# Recognition of the YbeY strand edge by a nanobody

A glutamate stood midway along an exposed β-strand, between a valine and an isoleucine, with a helix running alongside. This site belonged to the target, endoribonuclease YbeY from *Candidatus* Mycoplasma haemohominis. Every structure and binding outcome described here came from computation, and none from experiment.

Target sequence: MDNYLERIFLIFLNRFNLINRKLFVEIGIFEADVIRKLNKRYRGKDLETDVLSFPMEPQSGEKLLGAVYFCYSIIENKYEDVLFGFCFLFAHSLLHLIGYEHNEEMFSIQDEIIREVFE

Starting nanobody: QVQLVESGGGLVQAGGSLRLSCAASGFLFNIDKYRWYRQAPGKEREWVAAIYPSDGSTYYADSVKGRFTISRDNAKNTVYLQMNSLKPEDTAVYYCNVLEKKTPYLYLGYWGQGTQVTVSA

Predicted complex (target, then binder):
């Protein structure tokens, strides 16, 4: 799984001309109770969700794009192919981290990234 | 399976001291940094301190500078938070966080379940 997520991140960085910025992203895989606690704090919602993404407080000199936290059990239940589920949600989350909102352009870019990683 | 276990919390009077520990069990190969966060009742979780094992550098939130010291013991895979001159506003659940470098681009975060610190006036 880590190899696929790294490929998605590299495709994303290249598409947005960010490859030379030395960026990294924090990921986490958690159970639903942990995600619900994190969602309540960061999003103001007490909801289950398959993925959370948010900016992290940068520390001096860090090139952190943000954090993407997955709920394993929700992804497993929602997607027949769990690997595809993680990849789909990761690409989605990266676009949110750079300011995209849900619209046709965002979904088109997400689809392009996913097609490229699975060829 | 990686687990982080915080300990050392408790009830202490203002002006007192506590030392928190965070022991990591399981396999953590390439630790980028250890972090302490805290969350007071009704407030957002806030960053407190960080230590980088690569060079031993340390960083602190302004609210704790000069009072708190983060340190680690390489041999025991344990990080500490020494808290001195405690104030009632330091009352919170304290969380340990470890950031593991998986690749140059992907870092994996681990969280403990927290330890309660209560500072009475």

Residues are numbered sequentially along each chain, not by an antibody scheme. In the starting model, the nanobody's CDR3 paired through its backbone with target Val25 and Ile27, while its Arg35 formed a salt bridge with the intervening target Glu26. Each variant was compared with the parent sequence, meaning the best design up to that point.

## 1. Leu106→Arg

Leu106, in CDR3, rested against Asp2, Leu5 and Glu6 of the target helix. The variant underperformed in silico, and no reliable complex emerged. Although two acids were nearby, a long, charged side chain probably suited the surface around target Leu5 less well than leucine did.

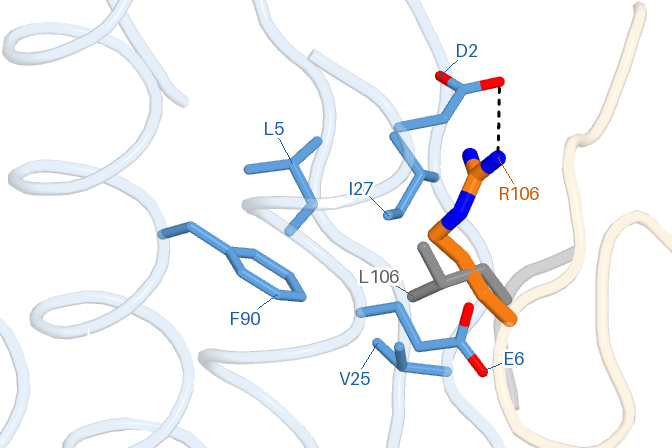
Leu106→Arg near target Asp2, Leu5 and Glu6, with the old side chain gray, the new one orange and target residues blue. The close-ups each come from a single predicted structure, whose polar contacts are dashed; only those that persist from model to model count as bonds in the text.

## 2. Leu99→Glu + Tyr105→Leu + Leu108→Ile

In CDR3, Leu99 touched target Glu26 and Leu108 touched target Ile27, while Tyr105 lay across target Glu6, Phe9, Leu10 and Leu13. Predicted affinity decreased, and the binding geometry became uncertain. Placing an acid beside target Glu26 and removing the aromatic ring were both plausible causes.

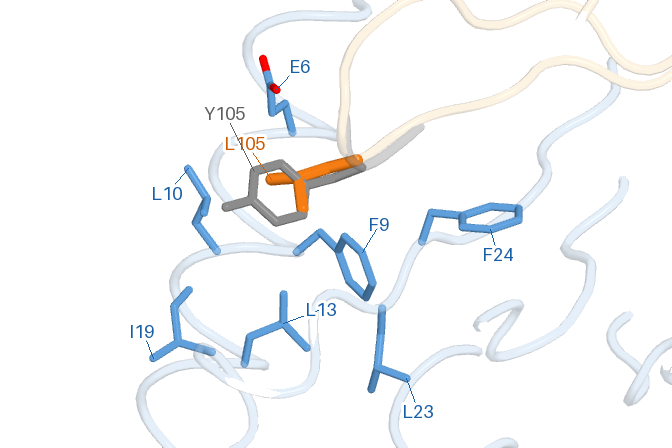
Tyr105→Leu near target Phe9, Leu10 and Leu13.

## 3. Tyr105→Phe

Besides covering the helix, Tyr105 made a backbone hydrogen bond with target Val25. Removing only its hydroxyl decreased predicted affinity and left no dependable pose. The parent's contacts did not explain this, since the hydroxyl had no identified hydrogen-bond partner.

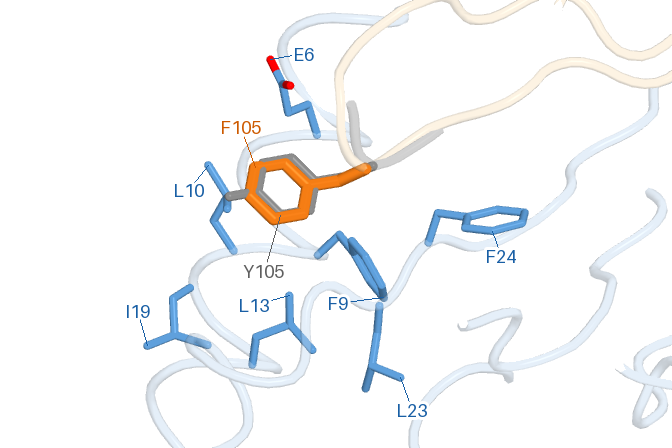
Tyr105→Phe beside target Glu6, Phe9, Leu10 and Leu13.

## 4. Gly109→Trp

Gly109, in CDR3, formed a backbone hydrogen bond with target Ile27. The tryptophan variant underperformed in silico and could not be placed with confidence. An indole may have been too bulky to fit where the two backbones met.

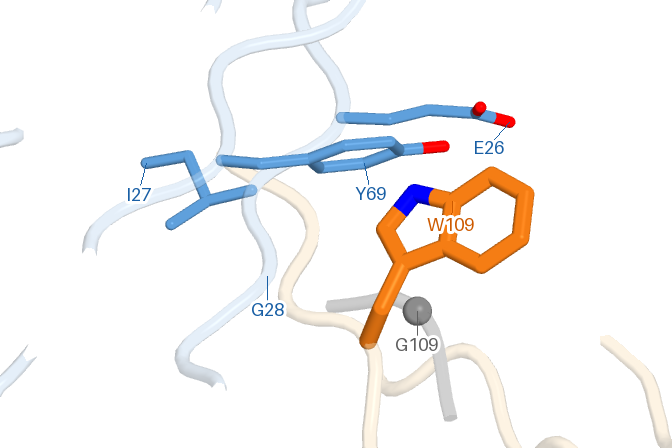
Gly109→Trp near target Glu26, Ile27, Gly28 and Tyr69.

## 5. Tyr52→Glu + Leu106→Arg + Tyr107→Phe

Tyr52, in CDR2, grazed target Glu62, and Leu106 met the helix. Tyr107, in CDR3, leaned on target Phe24 and paired its backbone with target Val25 and Ile27. Predicted affinity decreased, with no trustworthy complex. Arg106 had already been unfavorable alone, and Glu52 may have added repulsion from target Glu62.

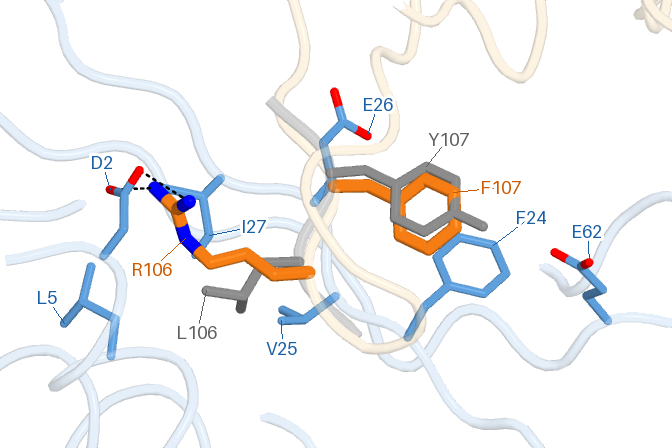
Tyr107→Phe and Leu106→Arg with target Leu5, Phe24, Val25 and Ile27.

## 6. Leu108→Tyr

Leu108 contacted only target Ile27. This variant outperformed the parent sequence in silico and replaced it. Tyr108 kept that contact, reached target Ile29 and Asp2, and hydrogen-bonded to the aspartate. A ring tipped with a hydroxyl apparently suited a spot where nonpolar strand residues adjoined an acidic helix end.

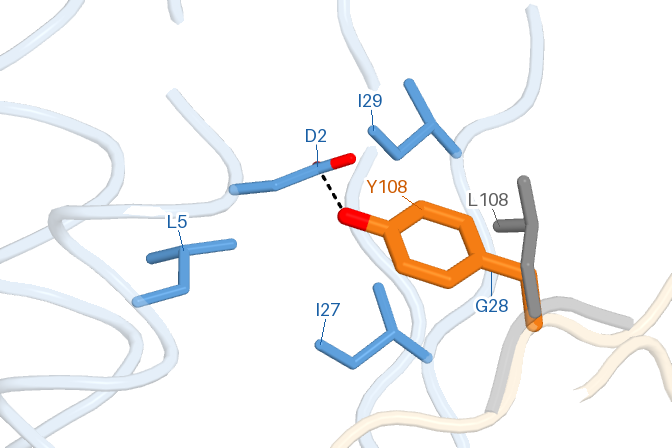
Leu108→Tyr among target Asp2, Ile27 and Ile29.

## 7. Tyr52→Arg

In the new parent, Tyr52 had no persistent contact with the target. Predicted affinity increased, and Arg52 was carried forward with Tyr108. The arginine formed a salt bridge with target Glu62 and a hydrogen bond to the backbone of target Ser60. These probably outweighed a new close approach between the nanobody's Asp32 and the same glutamate.

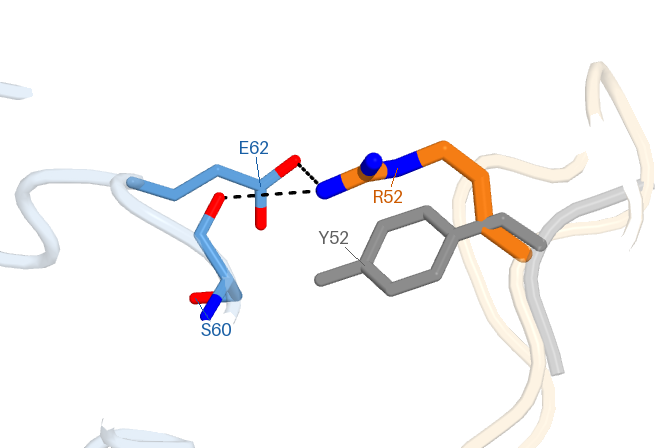
Tyr52→Arg beside target Ser60 and Glu62.

## 8. Tyr108→Asn

Tyr108 linked target Asp2 and Ile27. With asparagine in its place, predicted affinity decreased sharply. Asn108 only brushed target Glu26 and Ile27, and several framework contacts rearranged. The amide was probably too short to reach the aspartate and too polar to cover the isoleucine.

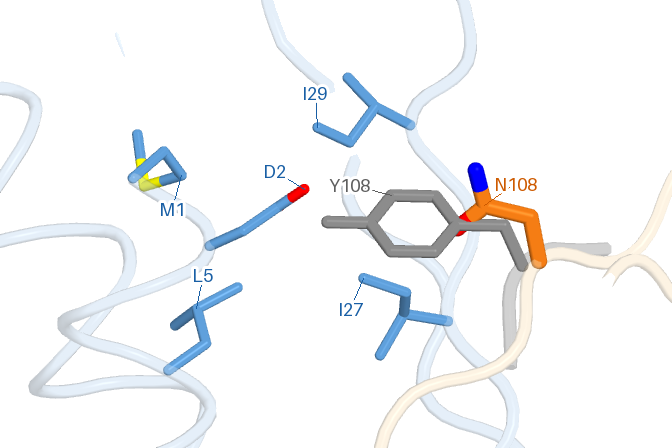
Tyr108→Asn near target Asp2, Ile27 and Ile29.

## 9. Lys102→Tyr

Lys102, in CDR3, made marginal contact with target Asp2. The variant underperformed in silico. Tyr102 settled against the aspartate, but the nanobody's Arg52 lost both its salt bridge and its hydrogen bond. Those losses, or the removal of a positive charge near an acidic helix, may have outweighed the added contact.

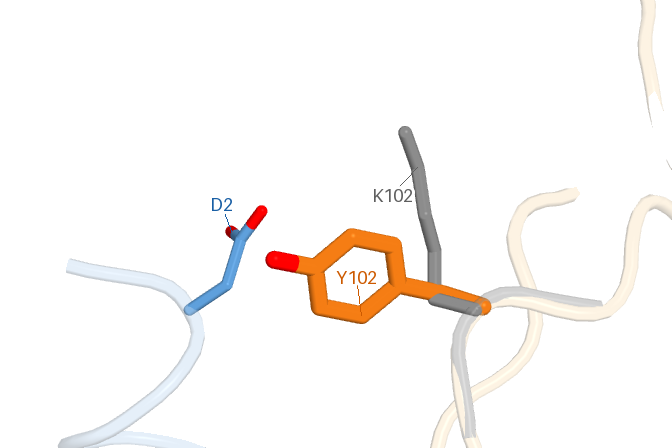
Lys102→Tyr beside target Asp2.

## 10. Thr103→Asp

Thr103, in CDR3, touched target Glu6 and hydrogen-bonded to it. A decrease in predicted affinity followed. Asp103 put a carboxylate close to the glutamate, most likely exchanging a favorable bond for charge repulsion.

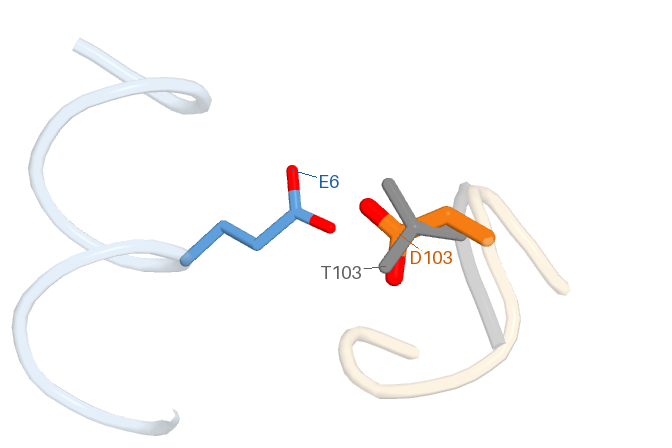
Thr103→Asp beside target Glu6.

## 11. Tyr107→Asn

Tyr107 lay at the center of the strand pairing, its ring against target Phe24. The variant underperformed by a wide margin in silico and gave no credible pose. Asparagine could in principle make the same backbone bonds, so the lost ring contact, or its low preference for β-strands, may have been responsible.

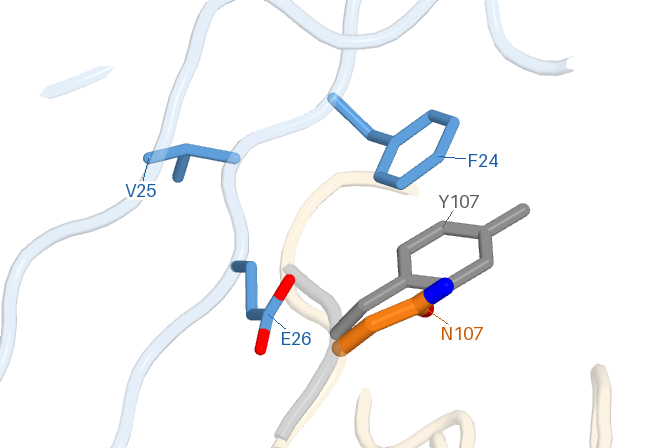
Tyr107→Asn near target Phe24, Val25 and Glu26.

## 12. Tyr105→Arg + Tyr108→Phe + Gly109→Phe

Tyr105 covered the helix, Tyr108 bonded to target Asp2, and Gly109 paired with target Ile27. Predicted affinity decreased steeply. Arg105 still met target Phe9, Leu10 and Leu13, but brought charge to a nonpolar patch, and Phe108 lost the aspartate bond. Phe109 spread over target Glu26, Ile27, Gly28, Phe30 and Tyr69. That extra contact did not rescue the combination, and no single cause could be assigned.

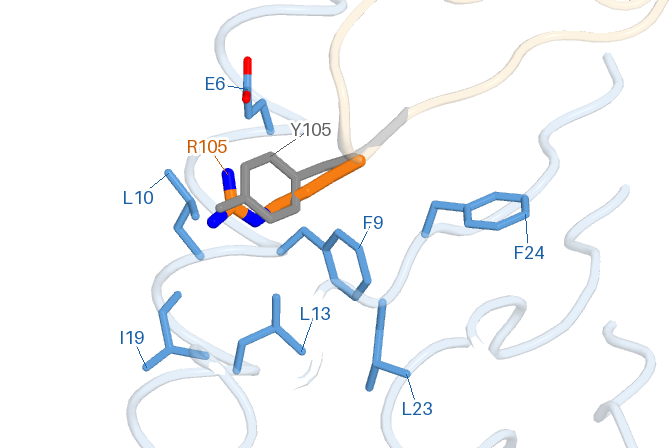
Tyr105→Arg against target Phe9, Leu10 and Leu13.

## 13. Pro104→Lys

Pro104, in CDR3, lightly touched target Glu6, Leu23 and Phe24. In silico, the lysine variant underperformed. Lys104 gained no salt bridge with target Glu6, and the nanobody's Arg52 lost its polar contacts. Proline may have served mainly to hold the loop in shape.

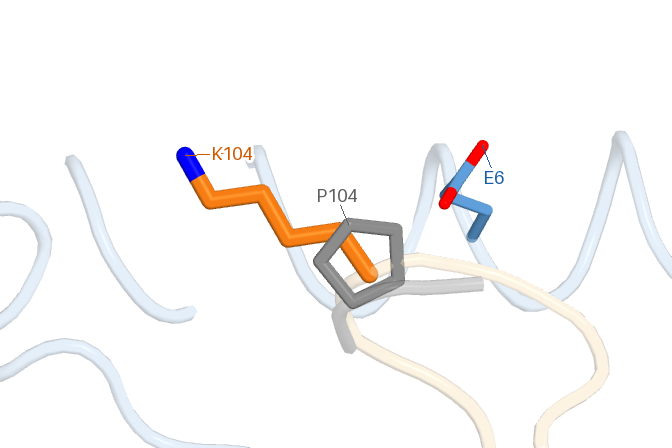
Pro104→Lys near target Glu6.

## 14. Tyr107→Arg + Tyr108→Gly + Gly109→Arg

These three residues ran along the target strand, contacting Phe24, Val25 and Ile27, with Tyr108 also reaching target Asp2. Predicted affinity decreased greatly, and no convincing complex formed in the model. Losing two rings while adding a flexible glycine probably undermined the paired segment.

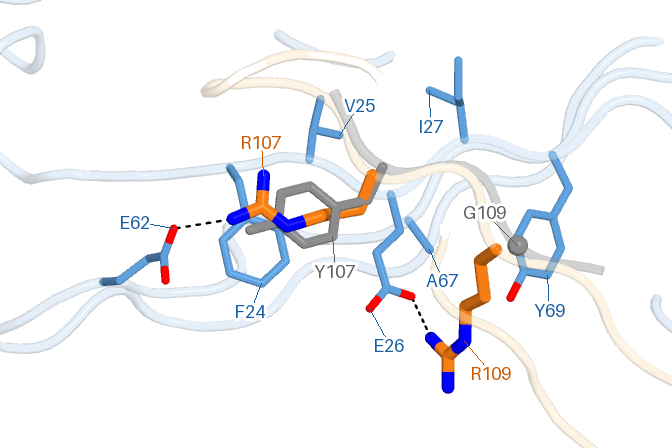
Tyr107→Arg and Gly109→Arg near target Phe24, Glu26, Ile27 and Tyr69.

## 15. Lys33→Ser + Tyr107→His + Tyr108→Met

Lys33, in CDR1, touched target Glu57 and formed a salt bridge with target Glu62. The two tyrosines contacted target Phe24, Ile27 and Asp2. The variant underperformed in silico, and its pose shifted. His107 preserved the Phe24 contact and backbone bonds, whereas Ser33 had no steady partner and Met108 touched target Ile27 and Gly28 without bonding to Asp2. Either lost polar interaction could have contributed.

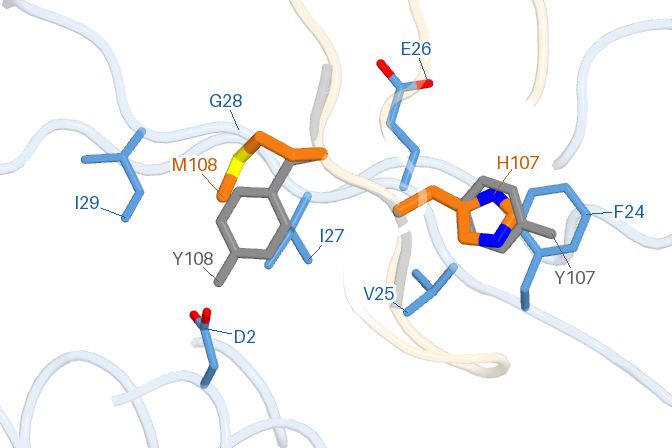
Tyr107→His and Tyr108→Met with target Asp2, Phe24, Ile27 and Gly28.

## 16. Asp32→Tyr + Tyr107→His + Gly109→Ser

Asp32, in CDR1, sat near the like-charged target Glu62. Tyr107 touched target Phe24, and Gly109 offered only its backbone bond. Predicted affinity increased markedly, and all three mutations entered the parent sequence.

Tyr32 removed the charge conflict and joined His107 against target Phe24. Ser109 kept the backbone bond and added hydrogen bonds to target Glu26 and Tyr69, suggesting that a small hydroxyl fitted this polar spot. The gain came despite the loss of the Lys33 salt bridge and of the Arg52 bond to target Ser60, and it could not be credited to any one mutation.

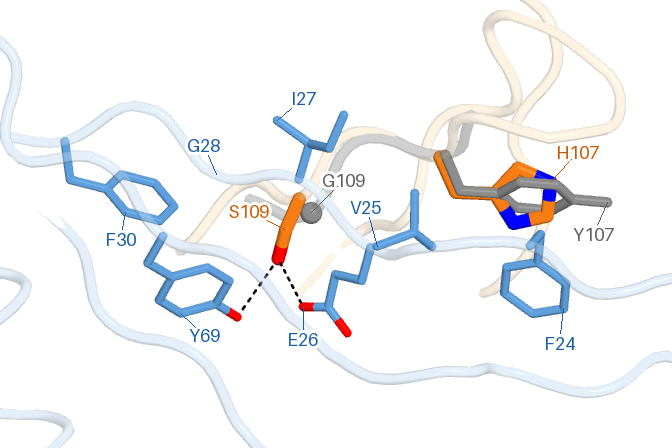
Gly109→Ser and Tyr107→His with target Phe24, Glu26, Ile27 and Tyr69.

## 17. Lys33→Ser

Lys33 now lacked a stable target contact. Predicted affinity was essentially unchanged, so the parent sequence was retained. Both Ser33 and the nanobody's Arg35 engaged target Glu62, by a hydrogen bond and a salt bridge respectively. These additions apparently counted for little in this background.

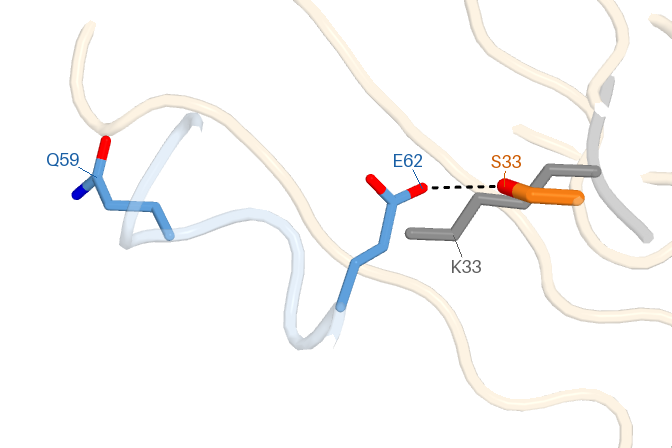
Lys33→Ser near target Gln59 and Glu62.

## 18. Pro104→Tyr + Tyr105→Asp + Leu106→Asn

Pro104 skimmed the target, Tyr105 covered its helix, and Leu106 touched target Asp2, Leu5, Glu6 and Ile27. The variant underperformed severely in silico, with no well-defined pose. Short polar side chains were probably a poor match for the nonpolar surface, particularly an aspartate near target Glu6.

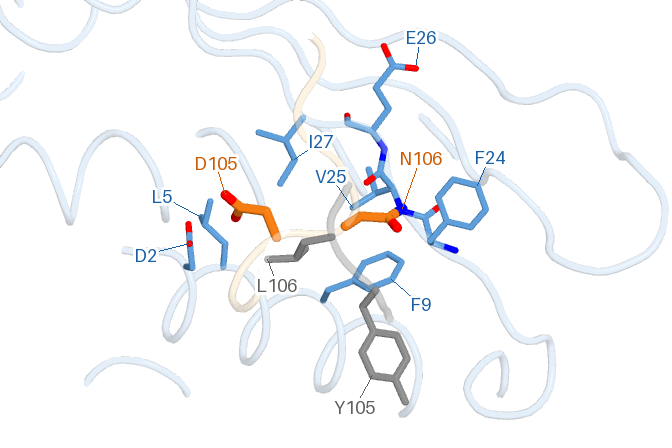
Tyr105→Asp and Leu106→Asn laid onto the parent's pose, near target Leu5, Phe9 and Ile27.

## 19. Tyr105→Gly + Leu106→Ile + Tyr108→Phe

Tyr105 and Leu106 supplied much of the helix contact, and Tyr108 bonded to target Asp2. A large decrease in predicted affinity resulted. Gly105 retained only its backbone bond to target Val25. Ile106 reached target Phe9 but not Leu10 or Leu13, while Phe108 touched target Asp2 without a hydrogen bond. Thr103 also lost its bond to target Glu6. The uncovered helix was a likely contributor, though the mutations were not separated.

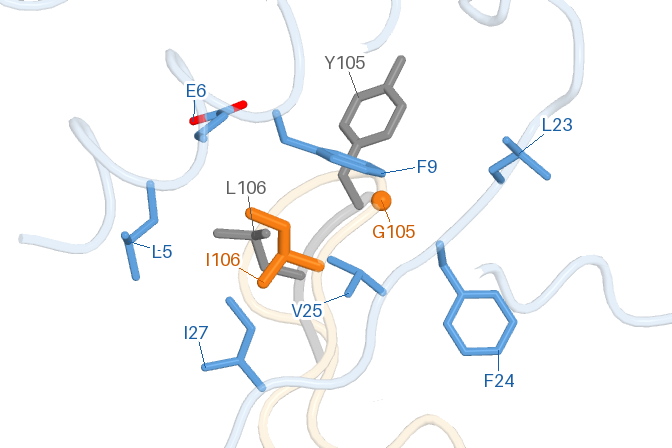
Leu106→Ile and Tyr105→Gly near target Leu5, Glu6, Phe9 and Val25.

## The final design and the demands of the site

Variant 16 was the best overall, combining Asp32→Tyr + Tyr52→Arg + Tyr107→His + Leu108→Tyr + Gly109→Ser. It far outperformed the starting nanobody in silico, with a confidently modelled interface.

Final nanobody: QVQLVESGGGLVQAGGSLRLSCAASGFLFNIYKYRWYRQAPGKEREWVAAIRPSDGSTYYADSVKGRFTISRDNAKNTVYLQMNSLKPEDTAVYYCNVLEKKTPYLHYSYWGQGTQVTVSA

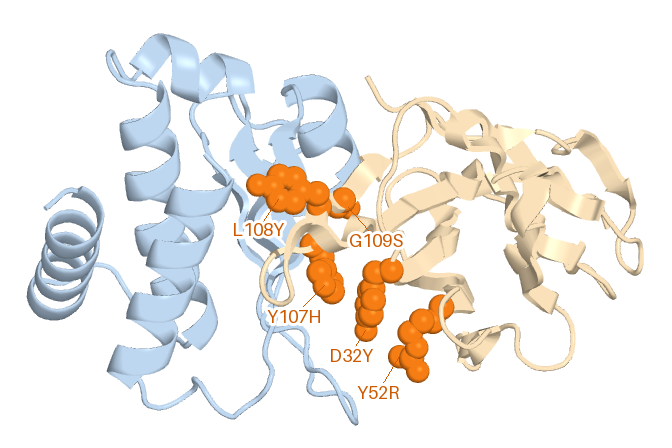
The whole final complex, with the target pale blue, the nanobody pale orange and side chains that differ from the start as orange spheres.

The predictions favored a CDR3 whose backbone at positions 105, 107 and 109 paired with target Val25 and Ile27. On the helix side, they favored Tyr105 over target Phe9, Leu10 and Leu13, Leu106 against target Leu5, a neutral hydrogen-bond donor at 103 for target Glu6, and Tyr108 spanning target Ile27 and Asp2.

Across the strand, the best model placed rings at 32 and 107 against target Phe24, a small hydroxyl at 109 between target Glu26 and Tyr69, and Arg35 opposite Glu26. The framework's Trp111 added contact with target Phe30 and Leu38. Arginine at 52 helped when introduced, although it was not among the final interface contacts.

The predictions disfavored acids facing the target's glutamates, asparagine at 107 or 108, and large side chains at 109. Every variant that replaced Tyr105, Leu106 or Tyr108 underperformed in silico, so even conservative substitutions there warranted caution.